# A nanobody against shikimate kinase, swap by swap

Target, shikimate kinase from Candidatus Pelagibacterales: MNSNKNLVFLGMMGSGKSSIGAMVSKQLNIPFIDIDNLIEEHAGMTISEIFKVNGEAYFRNLEEKITIKSLKHKKVVVSLGGGSFINDKIRKDILKNHFSFWLDWDDLVLIKRIKGSKKRPLASNSTDLEIKAIINKRKKVYSKANFKINCNKLTKSEIVKTIIKTYGLN

Starting nanobody: ELQLVESGGGLVQAGGSLTVSCAASGFPISFEIMHWSRQAPGKERELVATIDDDGITGYADTVKGRFTISRDNAKNTLYLQMNSLKPEDTAMYYCARLSDYDFWVRYWGQGTQVTVSG

Predicted structure:
Amino acid sequence: MNSNKNLVFLGMMGSGKSSIGAMVSKQLNIPFIDIDNLIEEHAGMTISEIFKVNGEAYFRNLEEKITIKSLKHKKVVVSLGGGSFINDKIRKDILKNHFSFWLDWDDLVLIKRIKGSKKRPLASNSTDLEIKAIINKRKKVYSKANFKINCNKLTKSEIVKTIIKTYGLN
Amino acid sequence: ELQLVESGGGLVQAGGSLTVSCAASGFPISFEIMHWSRQAPGKERELVATIDDDGITGYADTVKGRFTISRDNAKNTLYLQMNSLKPEDTAMYYCARLSDYDFWVRYWGQGTQVTVSG
Repeated sequence: MNSNKNLVFLGMMGSGKSSIGAMVSKQLNIPFIDIDNLIEEHAGMTISEIFKVNGEAYFRNLEEKITIKSLKHKKVVVSLGGGSFINDKIRKDILKNHFSFWLDWDDLVLIKRIKGSKKRPLASNSTDLEIKAIINKRKKVYSKANFKINCNKLTKSEIVKTIIKTYGLN
Repeated sequence: ELQLVESGGGLVQAGGSLTVSCAASGFPISFEIMHWSRQAPGKERELVATIDDDGITGYADTVKGRFTISRDNAKNTLYLQMNSLKPEDTAMYYCARLSDYDFWVRYWGQGTQVTVSG
């Protein structure tokens, strides 16, 4: 059961999925897959450009294909795109076959990090009201993850230790 | 075929009231984060009000207490009731859908003009 399962990290933009995922990958000595990076490599353009050129529906279809293909690997760490867990097919596959970790932060922490980011200008230029609405909607879906990691008041190193301990007990 | 069509704009005296509406097609508004924004001449578009999929609302400070966002899920229609209107409320009013995948993607209507005289 445990030897072939992937570790899947999910959470809002600014939750540290890629950073924490890379650190867990290094400590466990297993490969790391960042879904957003893989999408951009496949498309030859940024996610913002994909939305502008091809539209949301095209992006969601590409995201689904790349994510499902990536989950067929064994014993890898996967950092999901922010919207991947909302997709029913992706979520059901993760819940059935893998270990999912929700990196949970207080709304205010996430809002500050999102507004301070240059990666997604439409997100960083959004109002607090818009960002909070999306955080609350995403929480309903992210809460279905196998494990909720309360990241508040923890360093990245402490978050990684918590994840590895959780993984070792399961 | 997502479509958002605003209507109900017009000319109104300061202190008056007006309701604008947004008919949505191609998706059920009850599952989405919807909002009203406005753009006055020479100014940037600003958020006015939000309503999420649970019906929880939020308002910009400039309109709090005067404006009410609501929806009729059976009619798939979003509303903005505007009371105690001021000349500063004069703007093109837009409804929008926020993407539930990523919040940077917004789908806008064409807008409806509200002009407050006095």

The site combined a basic helical stretch of the target (K137, R138, K140), acidic points at E56 and E130, and nonpolar surfaces around I47 and F51 and around M12, A123 and I134. The binder engaged it mainly through CDR3, its third binding loop. Numbering is sequential along each chain.

All structures and outcomes here reflect a computational prediction of the interface, and none was measured in a laboratory. Each candidate was compared with the baseline, the best design up to that point. Swaps always name binder residues.

## 1. F31H, D102A and R106K

F31 hydrogen-bonded through backbone to target K137, D102 grazed target R60, G83 and R138, and R106 bonded to target S126 and E130. Predicted binding was essentially unchanged, and the baseline stood. H31 kept the backbone bond, A102 brushed target F51, and K106 kept the E130 salt bridge without the S126 bond. The essential contacts probably survived.

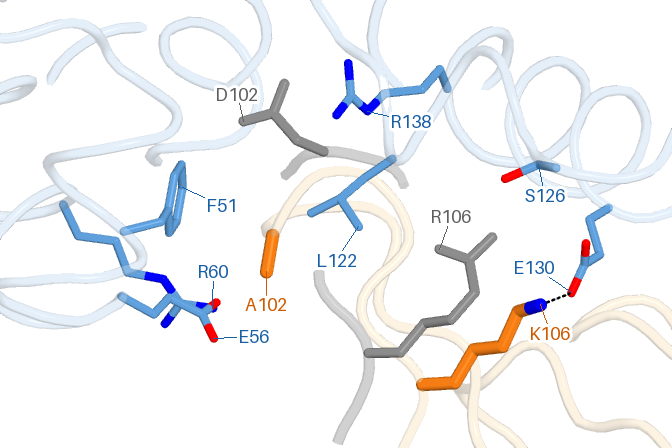
D102A and R106K near target F51, S126 and E130, with old side chains gray, new ones orange and target residues blue. Here and below, any dashes link polar atoms that lie close in one sampled model; only those that persist from model to model count as bonds in the text.

## 2. D100F

D100 formed a salt bridge with target K137 and a backbone hydrogen bond with target R138. The candidate was predicted to bind more weakly and could not be placed reliably. This basic patch likely favored a carboxylate over an uncharged ring.

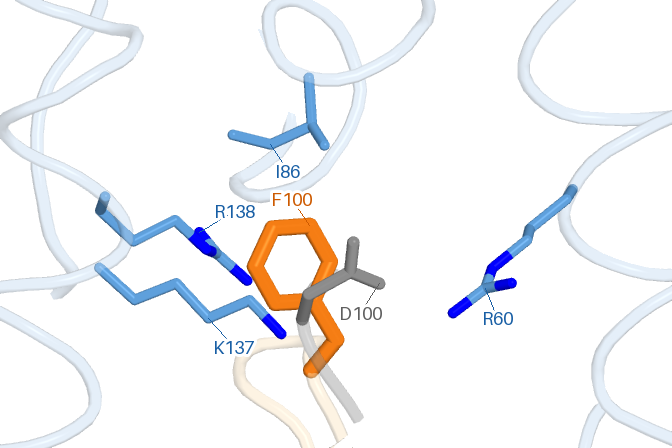
D100F beside target K137 and R138.

## 3. S99W

S99 hydrogen-bonded to target E56. The swap was predicted to impair binding. No dependable structure emerged, but tryptophan may have been too bulky for a small hydroxyl's place.

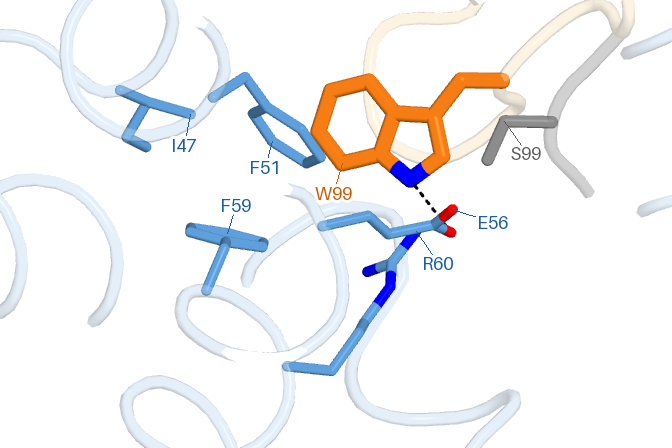
S99W near target F51, E56 and R60.

## 4. H35Y and Y101Q

H35 lightly touched target E130, while Y101 lay against target R60 and G83. This candidate was inferior by the score, and its placement was uncertain. Either crowding at 35 or loss of the ring at 101 could have been responsible.

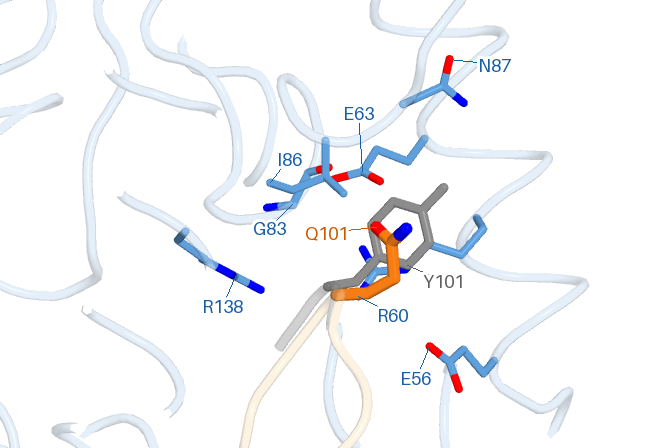
Y101Q near target R60, E63 and G83.

## 5. D53A and Y59V

In CDR2, D53 rested on target K137 and paired with target K140, while Y59 skimmed target L129. Predicted binding was weaker. The new contacts were unresolved; losing the salt bridge was a plausible cause, although neither swap was tried alone.

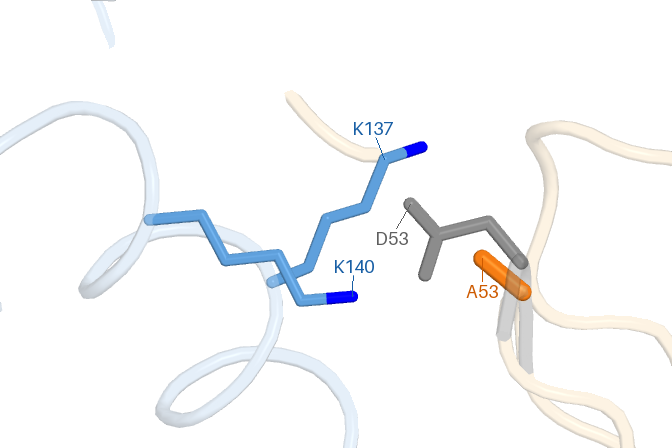
D53A beside target K137 and K140.

## 6. W104F

W104, in CDR3, lay against target I47, F51, R120 and A123. The candidate was predicted to bind more tightly and became the baseline. F104 settled on target A123 and I134, while binder F103 moved from that surface to target I47 and R120. The smaller ring seemingly allowed a better arrangement of these aromatic neighbors.

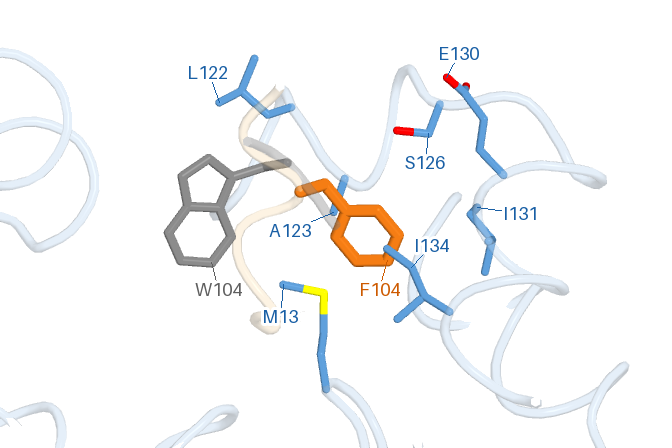
W104F among target M13, A123 and I134.

## 7. D102L and F103D

D102 now contacted target M13, and F103 leaned on target I47 and R120. The pair was predicted to improve binding and was carried forward. L102 met target F51 and E56, while D103 touched target M13 and formed a salt bridge with R120. Binder Y101 also gained a hydrogen bond to target E63. Reversing the order of acidic and nonpolar residues probably gave each a more suitable partner.

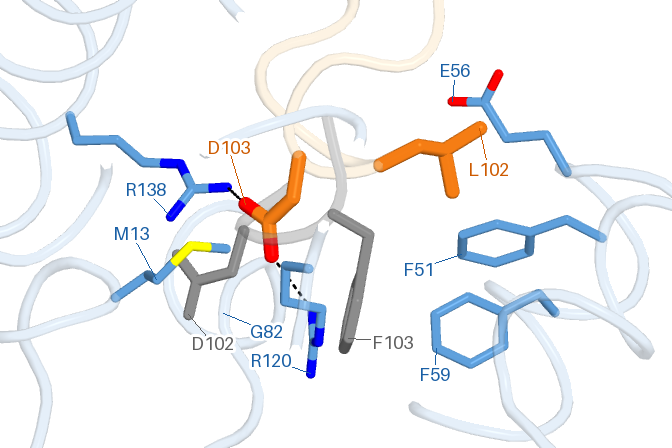
D102L and F103D near target M13, F51, E56 and R120.

## 8. Y101F, F104L and R106E

Y101 contacted target F59, R60, G83 and E63; F104 nestled among target M13, L122, A123, I131 and I134; R106 bonded to target S126 and E130. Predicted binding was far weaker, with no trustworthy arrangement of the complex. Placing an acid near target E130 may have caused repulsion, but the lost hydroxyl and lost ring could also have mattered.

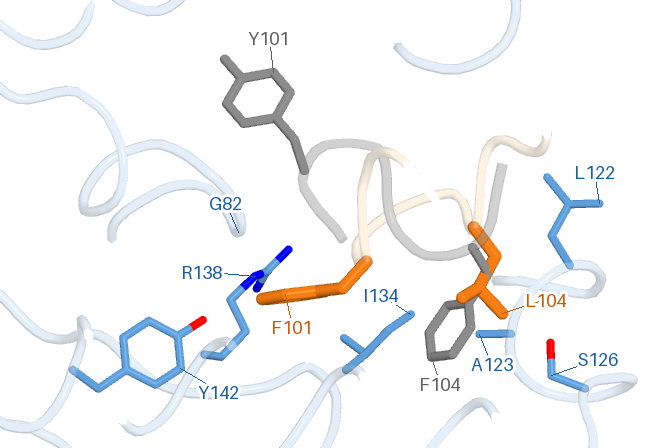
Y101F and F104L laid onto the earlier design's pose, near target A123, I134 and R138.

## 9. L102Y

L102 sat against target F51 and E56. Superior by the score, this candidate became the baseline. Y102 spanned target I47, F51 and R120. Binder D103 gained hydrogen bonds to the target backbone at L122 and A123, and binder S99 regained target E56, although binder F104 lost target L122. The broad ring likely covered this surface better and helped seat the loop.

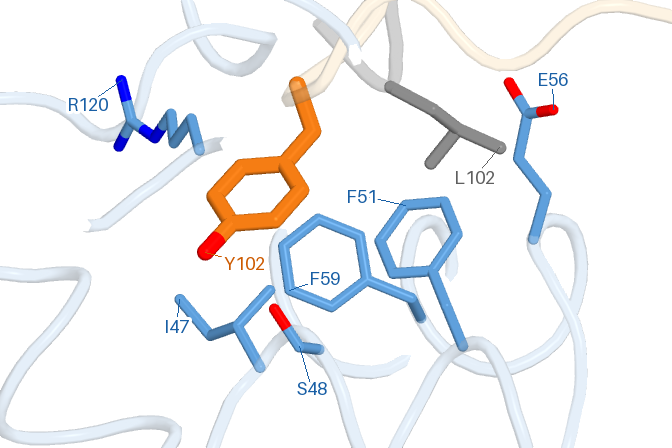
L102Y beside target I47, F51 and R120.

## 10. D100I and D103G

D100 formed salt bridges with target K137 and R138, and D103 held the target backbone at L122 and A123. The swaps were predicted to impair binding severely. No reliable pose remained, plausibly because neither replacement could make a carboxylate's polar contacts.

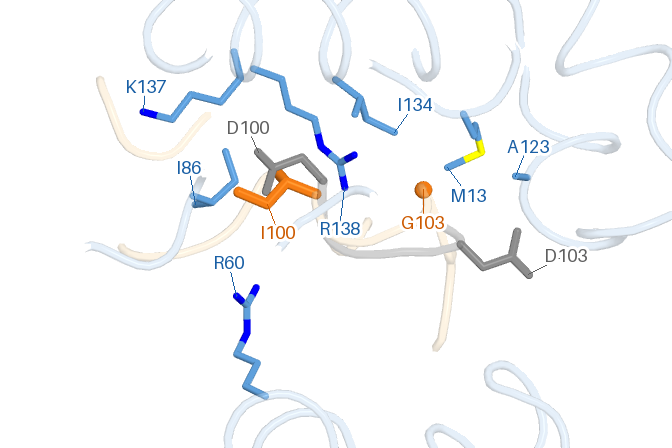
D100I and D103G near target A123, K137 and R138.

## 11. G58N, V105Y and R106P

G58 grazed target L129, V105 rested on target F51, and R106 engaged target S126 and E130. The candidate was far inferior by the score, and its contacts could not be assigned. Proline removed a positive charge and may have distorted CDR3, though its effect was inseparable from the other swaps.

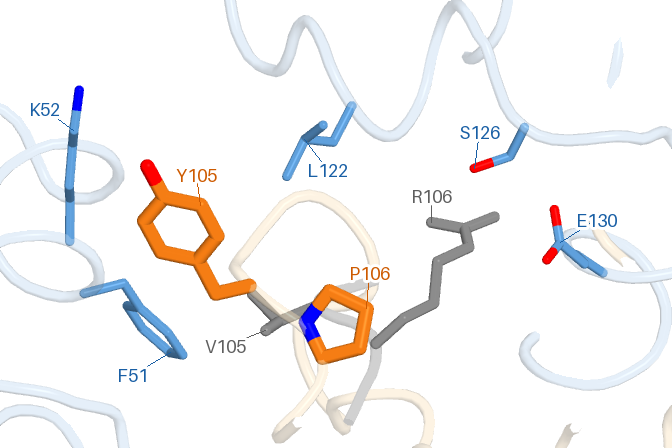
V105Y and R106P near target F51, S126 and E130.

## 12. G58V

G58, in CDR2, made only marginal contact with target L129. Predicted binding was weaker, so glycine stayed. V58 nevertheless packed against L129, and binder V105 gained target L122. These added contacts did not explain the result.

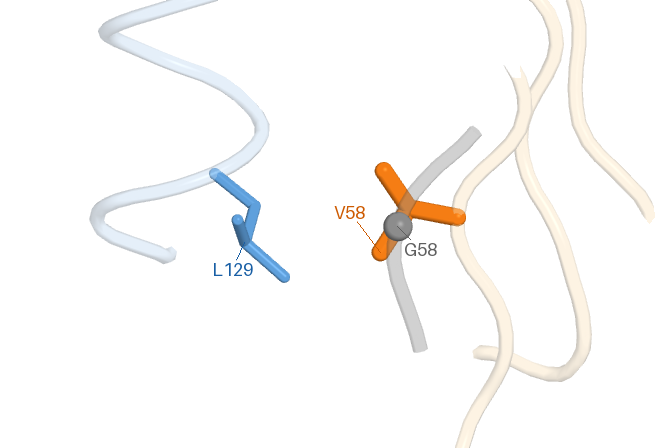
G58V beside target L129.

## 13. F31Y, D52E and F104W

F31 had its backbone bond to target K137, D52 brushed target A133, and F104 contacted target M12, M13, A123, I131 and I134. Predicted binding was stronger, and all three swaps entered the baseline.

Y31 kept the backbone bond, while the longer E52 lay on target A133 and hydrogen-bonded to N136. W104 retained the smaller ring's partners and added target I114 and S126. With positions 102 and 103 changed, tryptophan occupied a different surface than at the start, which may explain the contrast with candidate 6. No single swap could be credited.

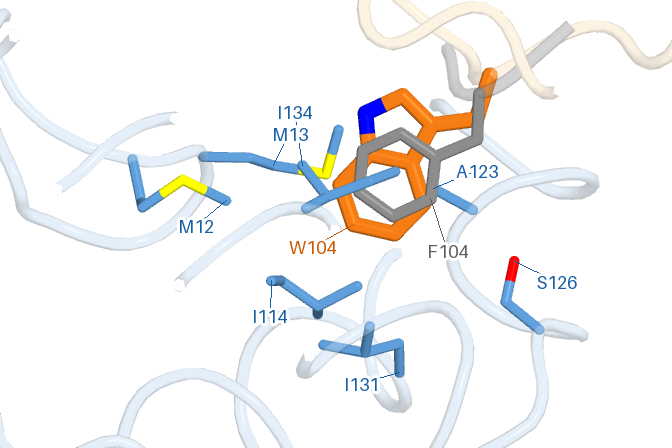
F104W among target M12, I114, S126 and I134.

## 14. E32W and Y102I

E32, in CDR1, scarcely reached target K137, whereas Y102 covered target I47, F51 and R120. The candidate was predicted to bind much more weakly. W32 only grazed target R60 and K137. I102 touched target F59 and R120 but gave up I47, F51 and a backbone bond to R120, and binder D100 lost packing against target I134 and R138. Removing the ring may have unsettled CDR3, though W32 could have contributed.

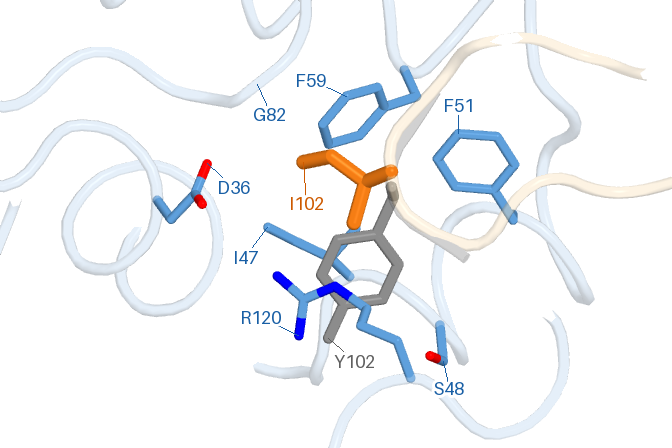
Y102I near target I47, F51, F59 and R120.

## 15. E52Y, R97E and W104G

E52 bonded to target N136, R97 paired with target E56 while lying near the like-charged target R60, and W104 filled the target's hollow around M12 and I134. By the score, this candidate was far inferior, and its binding mode was undetermined. Emptying the hollow was a likely cost, perhaps compounded by an acid facing target E56.

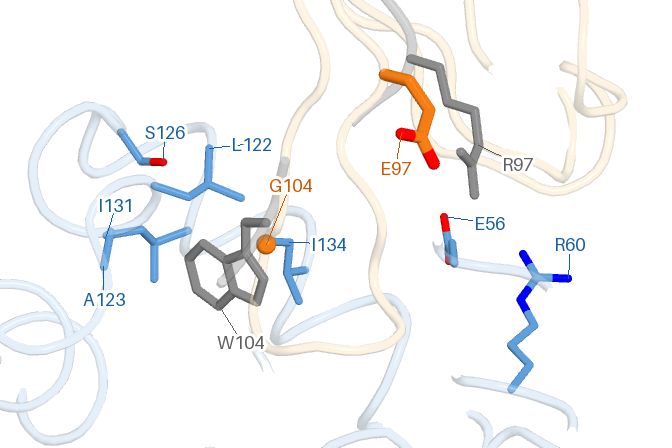
W104G and R97E near target E56, R60, A123 and I134.

## The best design and what the target favored

Candidate 13 was the best overall, with far stronger predicted binding than the start. It differed by F31Y, D52E, D102Y and F103D, with tryptophan restored at 104.

Final nanobody: ELQLVESGGGLVQAGGSLTVSCAASGFPISYEIMHWSRQAPGKERELVATIEDDGITGYADTVKGRFTISRDNAKNTLYLQMNSLKPEDTAMYYCARLSDYYDWVRYWGQGTQVTVSG

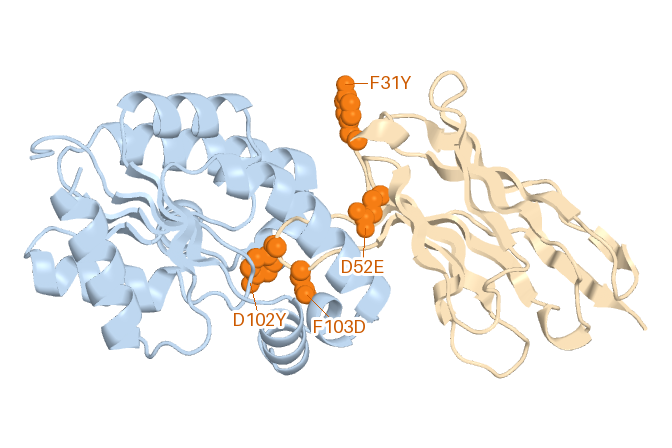
The final complex, with the target pale blue, the binder pale orange and side chains that differ from the start as orange spheres.

The predictions favored a CDR3 that interleaved acids and aromatic rings. Binder D100 faced target K137 and R138, and binder D103 met the target backbone at L122 and A123. Tyrosines at 101 and 102 lay on the target surfaces around R60 and F51, respectively, while phenylalanine or tryptophan at 104, depending on its neighbors, filled the nonpolar hollow.

Around this core, the favored designs kept a small hydroxyl at 99 for target E56, a positive charge at 106 for target E130, and CDR2 acids toward target N136 and K140. The predictions argued against bulky rings at 99 or 100 and valine at 58. On the less direct evidence of combined swaps, they also disfavored stripping out the CDR3 rings at 101, 102 or 104, the acids at 53 or 103, or the positive charge at 106.